Researcher: The target is an ABM domain-containing protein from Alphaproteobacteria: MDVAGAHLSIIIEYRVEPESLPAFLELLRRNSRDTLADDGCFRMEISVPEGHPPSTVFLTELWRDQAAIEAHRAKPGHDAQHAEIDAMLIEKHVAKGPVIAL

The starting design is a 91-residue minibinder: DERARRDRERALEIFYRLDRKVARGERFTPEDIREIGEMYRLLLRLFRYYLPGSRAFRLFEEARRRYRRGEISIDEYFEALGRLARFFDWS

Predicted complex (target, then binder):
Amino acid sequence: MDVAGAHLSIIIEYRVEPESLPAFLELLRRNSRDTLADDGCFRMEISVPEGHPPSTVFLTELWRDQAAIEAHRAKPGHDAQHAEIDAMLIEKHVAKGPVIAL
Amino acid sequence: DERARRDRERALEIFYRLDRKVARGERFTPEDIREIGEMYRLLLRLFRYYLPGSRAFRLFEEARRRYRRGEISIDEYFEALGRLARFFDWS
Repeated sequence: MDVAGAHLSIIIEYRVEPESLPAFLELLRRNSRDTLADDGCFRMEISVPEGHPPSTVFLTELWRDQAAIEAHRAKPGHDAQHAEIDAMLIEKHVAKGPVIAL
Repeated sequence: DERARRDRERALEIFYRLDRKVARGERFTPEDIREIGEMYRLLLRLFRYYLPGSRAFRLFEEARRRYRRGEISIDEYFEALGRLARFFDWS
């Protein structure tokens, strides 16, 4: 994947109940696939890293710029999809910032 | 839907502006405390609209109760509200 035009990075840490993890991952995969198809979305990467509490999931996103995110946010059904994801969460942590290096 | 989008934008604007003050080591002024109250009311509407019955909403309600009881400071309250405001910082 060529991400040379990405200027904005978003990292999200999710935590769900252990019994909810399979359903959560399926939901997150569908949302991420749809999001990756949007103009200006360069990466939607889902991982379950070692060394974290059970049922911890990381999502890393790379975007061209804020305008690409704003266009994505304006799509019909966007807010409802995010609400569906968030309803499954115990915890959510978001880190956003400019891309320093790729 | 339109109101919810405006509420989300306003709540996050307040959060990030005051969070920057915290990062600079600045104390909250009386005006800032009033804006934390506004942030609370915006988040309440957002939780009722988007996340009724969620665990996040229950944590939000608990943070409010602890603050009202004097169990946590205004700074601790702002931090708790901020973590919950970020639920709505959607990409």

How does it sit?

Modeller: All structures and binding outcomes here are computational estimates, and none has been measured. The binder has four helices. Its first two helices and the loop after the second meet the target's helical surface around Asp79 and Ala83. Its fourth helix lies against the target strand carrying Lys92 and Val94, and its tail reaches the target's His72, His78 and His82.

Researcher: What happens with the binder mutations Arg8Ile, Phe87Met and Ser91Asp?

Modeller: Arg8 forms a salt bridge with target Asp79, Phe87 rests against target Leu89 and Lys92, and the terminal Ser91 hydrogen-bonds to target Glu61. The modelled interface deteriorates sharply, leaving no reliable pose. Placing aspartate near that glutamate may cause repulsion, though any of the mutations could contribute.

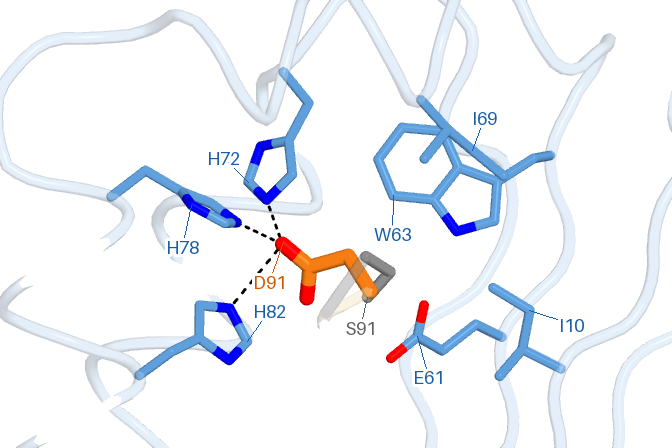
Ser91Asp near target Glu61, His72 and His78, with the old side chain gray, the new one orange and target residues blue. Only one of the repeated predictions is pictured each time, with dashes for its possible hydrogen bonds; the discussion ignores those that don't recur across predictions.

Researcher: And Arg5Asn with Tyr50Lys?

Modeller: Both original residues engage target Asp79, Arg5 through a salt bridge and Tyr50 through a hydrogen bond and packing. This variant scores far below the start and cannot be placed confidently. Lysine's charge apparently cannot replace those interactions.

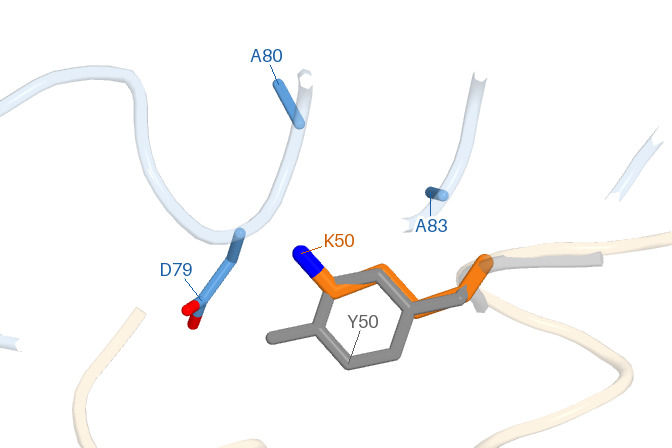
Tyr50Lys, overlaid on the earlier pose, near target Asp79 and Ala83.

Researcher: What about Arg8Ile, Tyr16Asn and Arg55Asp?

Modeller: Arg8 pairs with target Asp79, Tyr16 grazes target Lys96, and Arg55, in the third helix, leans on target Ile90. Predicted affinity decreases greatly, with no dependable pose. Removing two positive charges and adding a negative one may suit this acid-rich surface poorly.

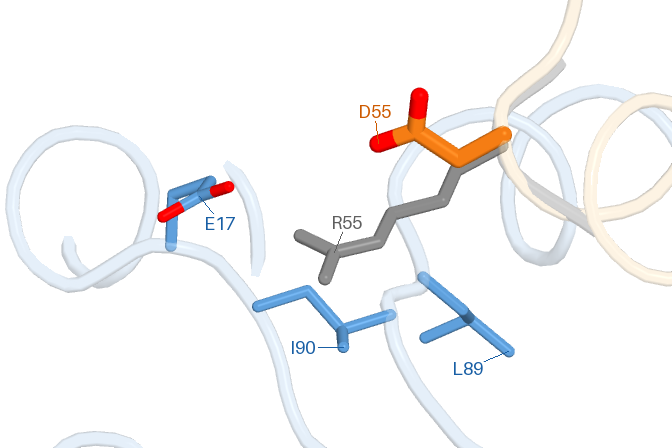
Arg55Asp, overlaid on the earlier pose, near target Glu17 and Ile90.

Researcher: How do Arg86Trp, Phe87Asp and Ser91Leu fare?

Modeller: Arg86 hydrogen-bonds to the backbone of target Val94, Phe87 covers target Leu89, and Ser91 bonds to target Glu61. The variant underperforms badly in silico. Its placement is uncertain, but burying a charge where an aromatic ring sat is plausibly costly.

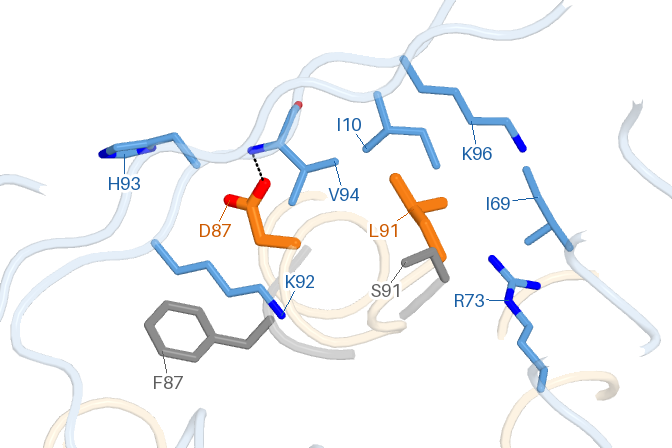
Ser91Leu and Phe87Asp, with target Ile10, Ile69, Lys92 and Val94.

Researcher: And Arg86Tyr with Trp90Ala?

Modeller: Arg86 bonds to target Val94, while Trp90, in the tail, nestles against target His78, Asp79 and His82 and hydrogen-bonds to target Asp86. The variant scores below the start. Tyr86 lies along target Lys92, His93 and Val94, and Ala90 touches target Ile12 and Val94. Losing the large indole ring probably outweighs whatever the tyrosine adds.

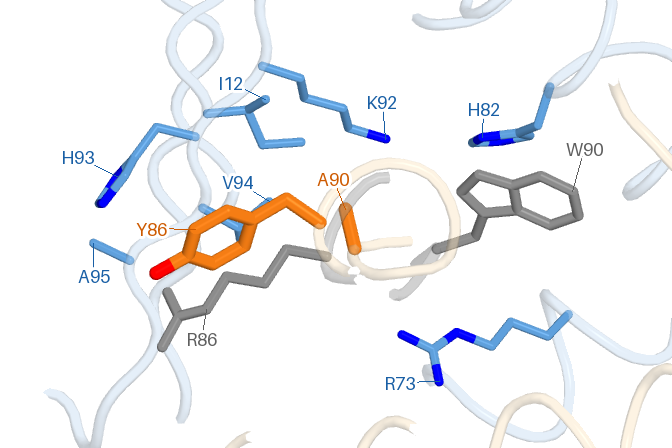
Trp90Ala and Arg86Tyr, with target Ile12, His82, His93 and Val94.

Researcher: What do Arg5Gln and Trp90His do?

Modeller: Both original residues contact target Asp79 and the backbone of target Arg73. The variant is predicted to bind much more weakly, without a settled pose. Glutamine cannot form a salt bridge, and histidine may be too small to stand in for tryptophan.

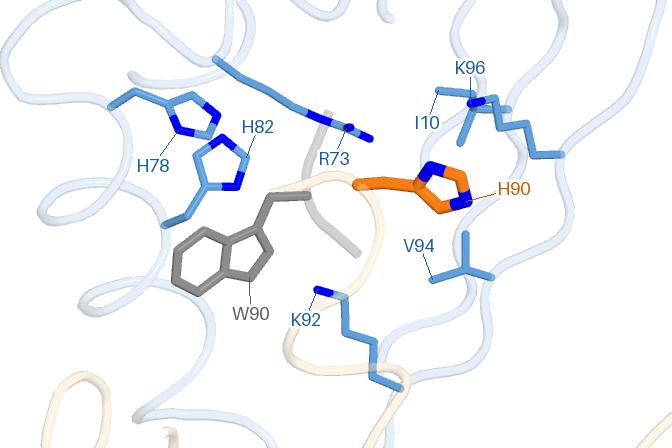
Trp90His, with target Arg73, His78 and His82.

Researcher: And Arg55Pro with Trp90Gln?

Modeller: Arg55 rests on target Ile90, and Trp90 on the target's helical surface. The modelled interface deteriorates severely, and no trustworthy arrangement emerges. Proline may distort the binder's third helix, while glutamine offers no ring for packing.

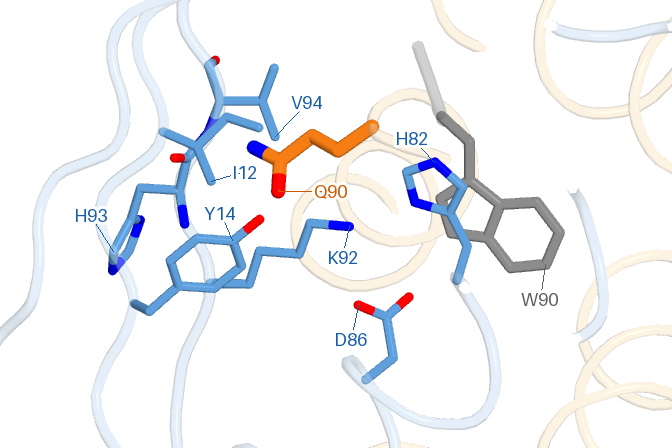
Trp90Gln, overlaid on the earlier pose, near target His82, Asp86 and Lys92.

Researcher: What about Arg55Tyr and Trp90Tyr?

Modeller: These alter the same contacts, at target Ile90 and around target His82. The variant scores far below the start, with its pose unresolved. An aromatic ring alone may be insufficient at binder position 90, although the other mutation clouds that reading.

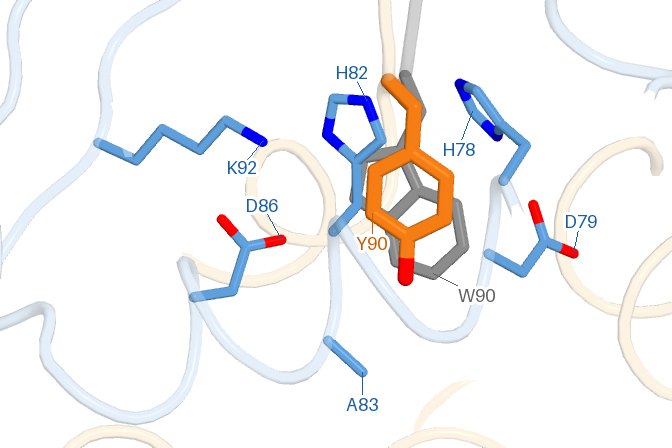
Trp90Tyr, with target His78, Asp79, His82 and Asp86.

Researcher: And Arg41Glu with Arg86Tyr?

Modeller: Arg41, in the second helix, has no consistent target contact, and Arg86 bonds to the backbone of target Val94. Predicted affinity increases greatly, and this becomes the running best, carrying both mutations forward.

Tyr86 packs along target Lys92, His93 and Val94, hydrogen-bonding to that histidine and, through its backbone, to the lysine. Binder Tyr16 now rests on target Lys96 and binder Asp89 on target Val94, although binder Phe87 loses its contact with target Asp86 and its backbone bond to target Lys92. The ring's fit along the strand is the likely reason, but Arg41Glu could contribute.

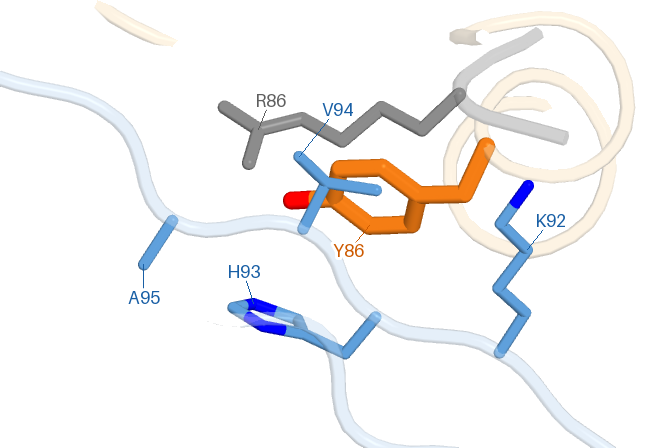
Arg86Tyr beside target Lys92, His93 and Val94.

Researcher: From there, what about Phe87Gln and Ser91Asp?

Modeller: Phe87 sits against target Leu89, Glu91 and Lys92. Ser91 bonds to target Glu61 and, by its backbone, to target His72, His78 and His82. The variant greatly underperforms the running best in silico and lacks a reliable pose. Lost hydrophobic packing and repulsion between acids are both plausible causes.

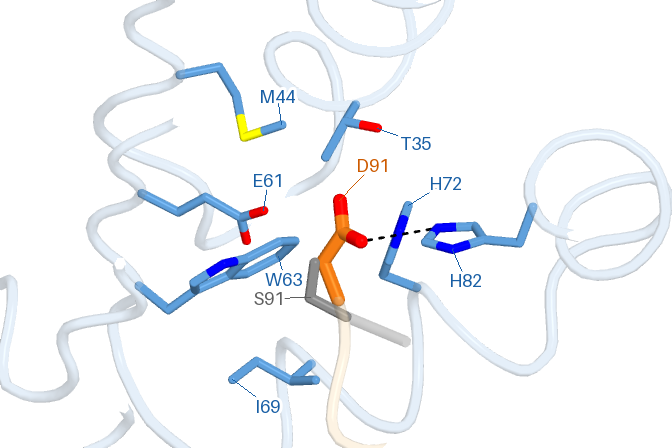
Ser91Asp, with target Glu61, Trp63, His72 and His82.

Researcher: And Leu51Glu with Tyr86Phe?

Modeller: Leu51, in a loop, touches target Ala83, Asp86 and Ala87, while Tyr86 hydrogen-bonds to target His93. Predicted affinity decreases steeply. Glu51 makes no lasting contact, and Phe86 keeps the strand packing but loses the histidine bond. Glutamate probably suits a patch of alanines and aspartate poorly, and the missing hydroxyl may add to the cost.

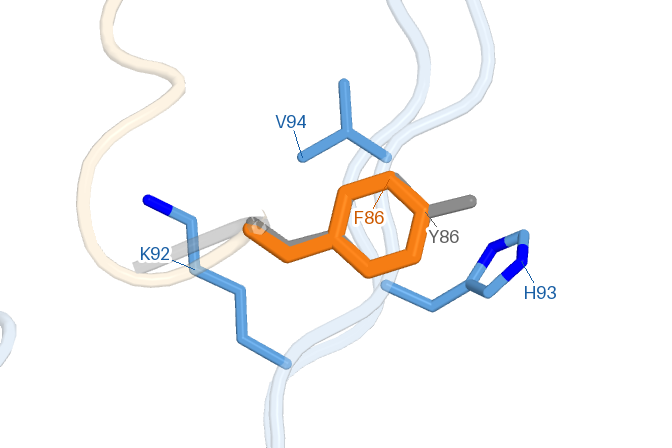
Tyr86Phe beside target Lys92, His93 and Val94.

Researcher: What happens with Asp1Ser and Tyr86Arg?

Modeller: Asp1 has no stable contact, whereas Tyr86 lies along the target strand. This scores far below the running best. Arg86 only brushes target Lys92 and Val94, and binder Tyr16 loses its packing on target Lys96, though binder Phe87 regains its earlier contacts. Since binder Glu41 remains, this suggests that the tyrosine explains much of the earlier gain.

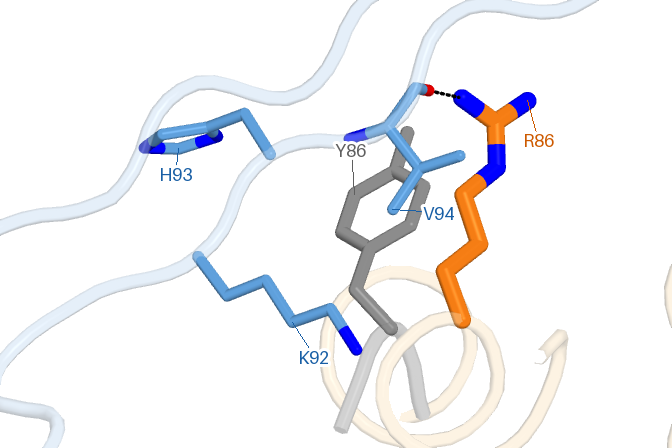
Tyr86Arg beside target Lys92, His93 and Val94.

Researcher: And Ser54Thr, Phe60Leu and Glu61Leu?

Modeller: The binder's Ser54 lies in a loop and its Phe60 and Glu61 in the third helix, none consistently touching the target. The modelled interface improves, and all three mutations join the running best. Thr54 now meets target Ala87, perhaps through its added methyl group. Neither leucine makes a steady contact, but they may affect the helix, so the credit cannot be divided.

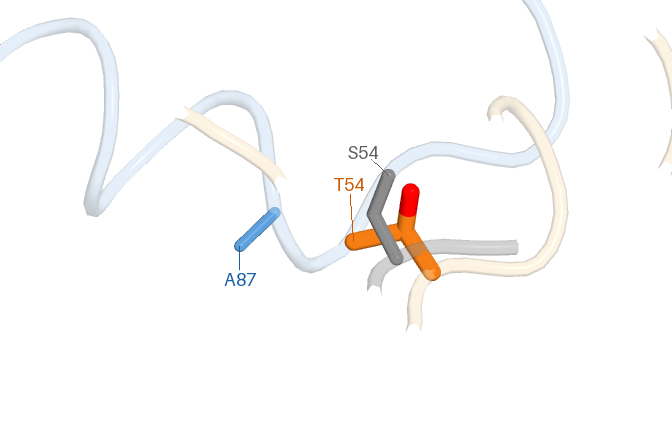
Ser54Thr beside target Ala87.

Researcher: How about Leu59Arg and Glu62Arg?

Modeller: In the third helix, Leu59 skims target Ile90 and Glu62 has no regular target partner. Predicted affinity is essentially unchanged, so the running best stays. Arg59 gains a salt bridge to target Glu91 and a hydrogen bond to the backbone of target Ile90, while Arg62 stays unengaged. The new polar contacts may only repay the cost of displacing water.

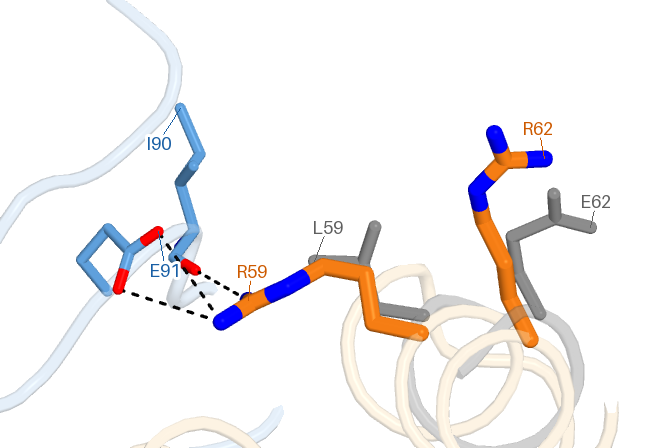
Leu59Arg and Glu62Arg, with target Ile90 and Glu91.

Researcher: And Tyr16His, Arg83His and Ser91Ala?

Modeller: Tyr16 rests on target Lys96, Arg83 grazes target Lys92, and Ser91 bonds to target Glu61. The variant is predicted to bind far more weakly. His16 loses its contact, and His83 still only grazes. Ala91 touches target Trp63, but the bonds to target Glu61 and His82 are gone. That small nonpolar contact probably cannot offset the losses.

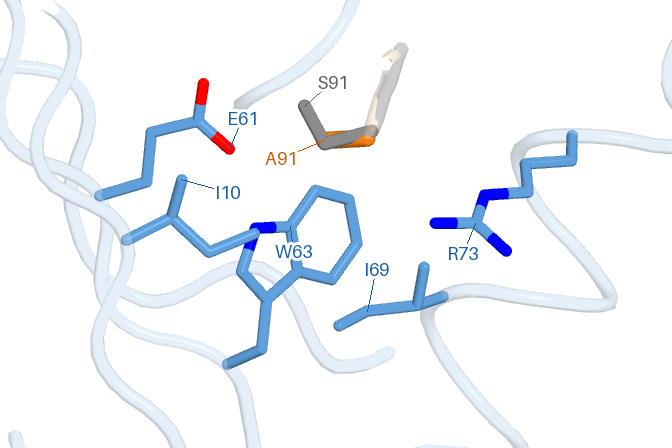
Ser91Ala, with target Glu61, Trp63 and Ile69.

Researcher: What do Arg8Gly and Thr54Val do?

Modeller: Arg8 pairs with target Asp79, and Thr54 touches target Ala87. The modelled interface deteriorates greatly, with no convincing pose. Glycine removes the salt bridge and may loosen the first helix, while valine keeps threonine's shape without its hydroxyl. Either could matter.

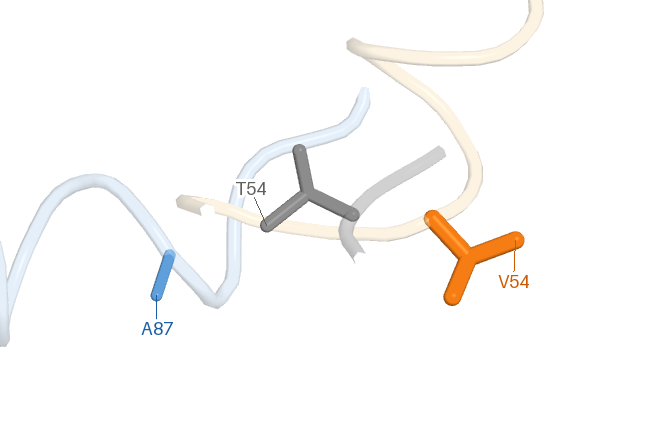
Thr54Val, overlaid on the earlier pose, beside target Ala87.

Researcher: And Arg55Tyr, Leu59Tyr and Phe87Tyr?

Modeller: In the running best, Arg55 pairs with target Glu17 and leans on target Ile90, which binder Leu59 skims. Phe87 covers target Leu89, Glu91 and Lys92. The variant underperforms in silico. Tyr55 retains the packing without the salt bridge, Tyr59 has no stable contact, and Tyr87 trades packing on target Glu91 for a bond to its backbone. The lost charge pair may be part of the reason.

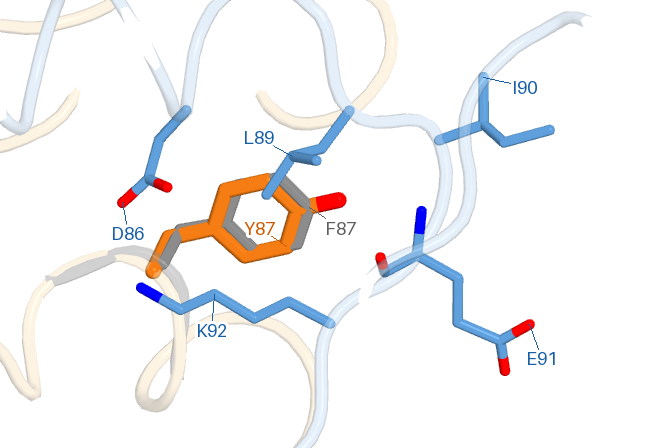
Phe87Tyr, with target Leu89, Glu91 and Lys92.

Researcher: What about Leu51Glu with Asp89Arg?

Modeller: Leu51 sits on target Ala83, Asp86 and Ala87. Asp89, in the tail, touches target Val94 and forms a salt bridge with target Lys96. Predicted affinity decreases sharply, and the pose is uncertain. Both mutations would bring like charges together, probably causing repulsion.

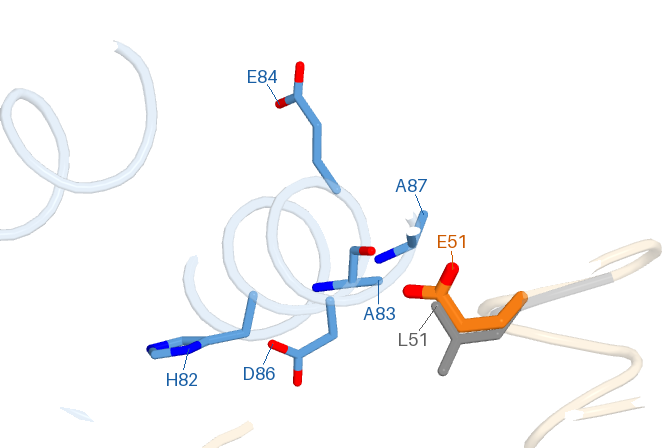
Leu51Glu, overlaid on the earlier pose, near target Ala83, Asp86 and Ala87.

Researcher: And Tyr16Ser, Tyr86Phe and Asp89Gly?

Modeller: Tyr16 and Asp89 both contact target Lys96, and Tyr86 bonds to target His93. The variant scores far below the running best, with no credible placement. It likely removes too much support along the target strand at once.

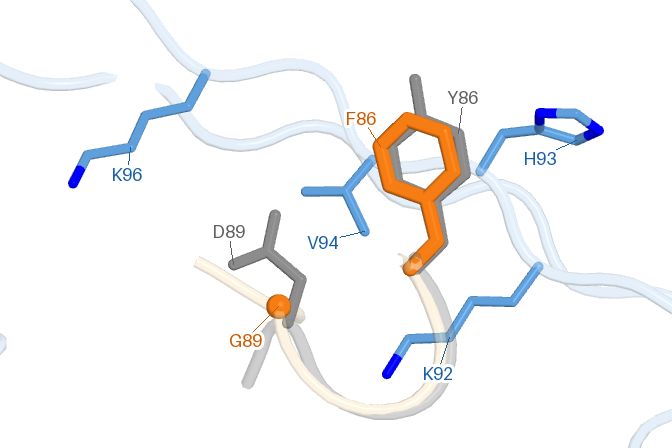
Tyr86Phe and Asp89Gly, with target His93, Val94 and Lys96.

Researcher: Which design is best overall?

Modeller: The one carrying Arg41Glu, Ser54Thr, Phe60Leu, Glu61Leu and Arg86Tyr, which is predicted to bind far more tightly than the start and has a confidently modelled interface. Its sequence is: DERARRDRERALEIFYRLDRKVARGERFTPEDIREIGEMYELLLRLFRYYLPGTRAFRLLLEARRRYRRGEISIDEYFEALGRLAYFFDWS

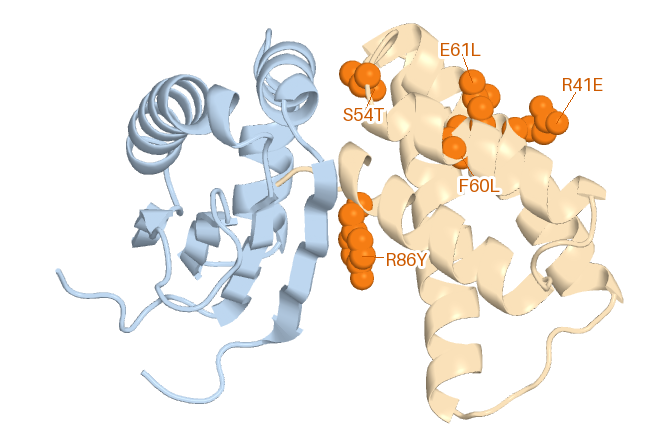
The final complex, with the target pale blue, the binder pale orange and side chains that differ from the start as orange spheres.

Researcher: What does this target want from a binder?

Modeller: Along the target strand, the predictions favor tyrosine at binder position 86, offering a ring for packing and a hydroxyl for target His93. Beside it they favor binder Phe87, with binder Tyr16 and Asp89 meeting target Lys96. In the tail, they favor bulky Trp90 against target His82 and small, polar Ser91 bonded to target Glu61.

On the target's helical surface, they favor binder Arg8 and Tyr50 at target Asp79, and uncharged Leu51 and Thr54 against the target's alanines. Binder Arg55 supplies both a positive charge for target Glu17 and packing for target Ile90.

The predictions disfavor acids at binder positions 51, 55, 87 and 91, a positive charge at 89, and smaller replacements for the tryptophan. An extra salt bridge at the edge need not help. Because the mutations come in groups, each preference for a single position remains an inference.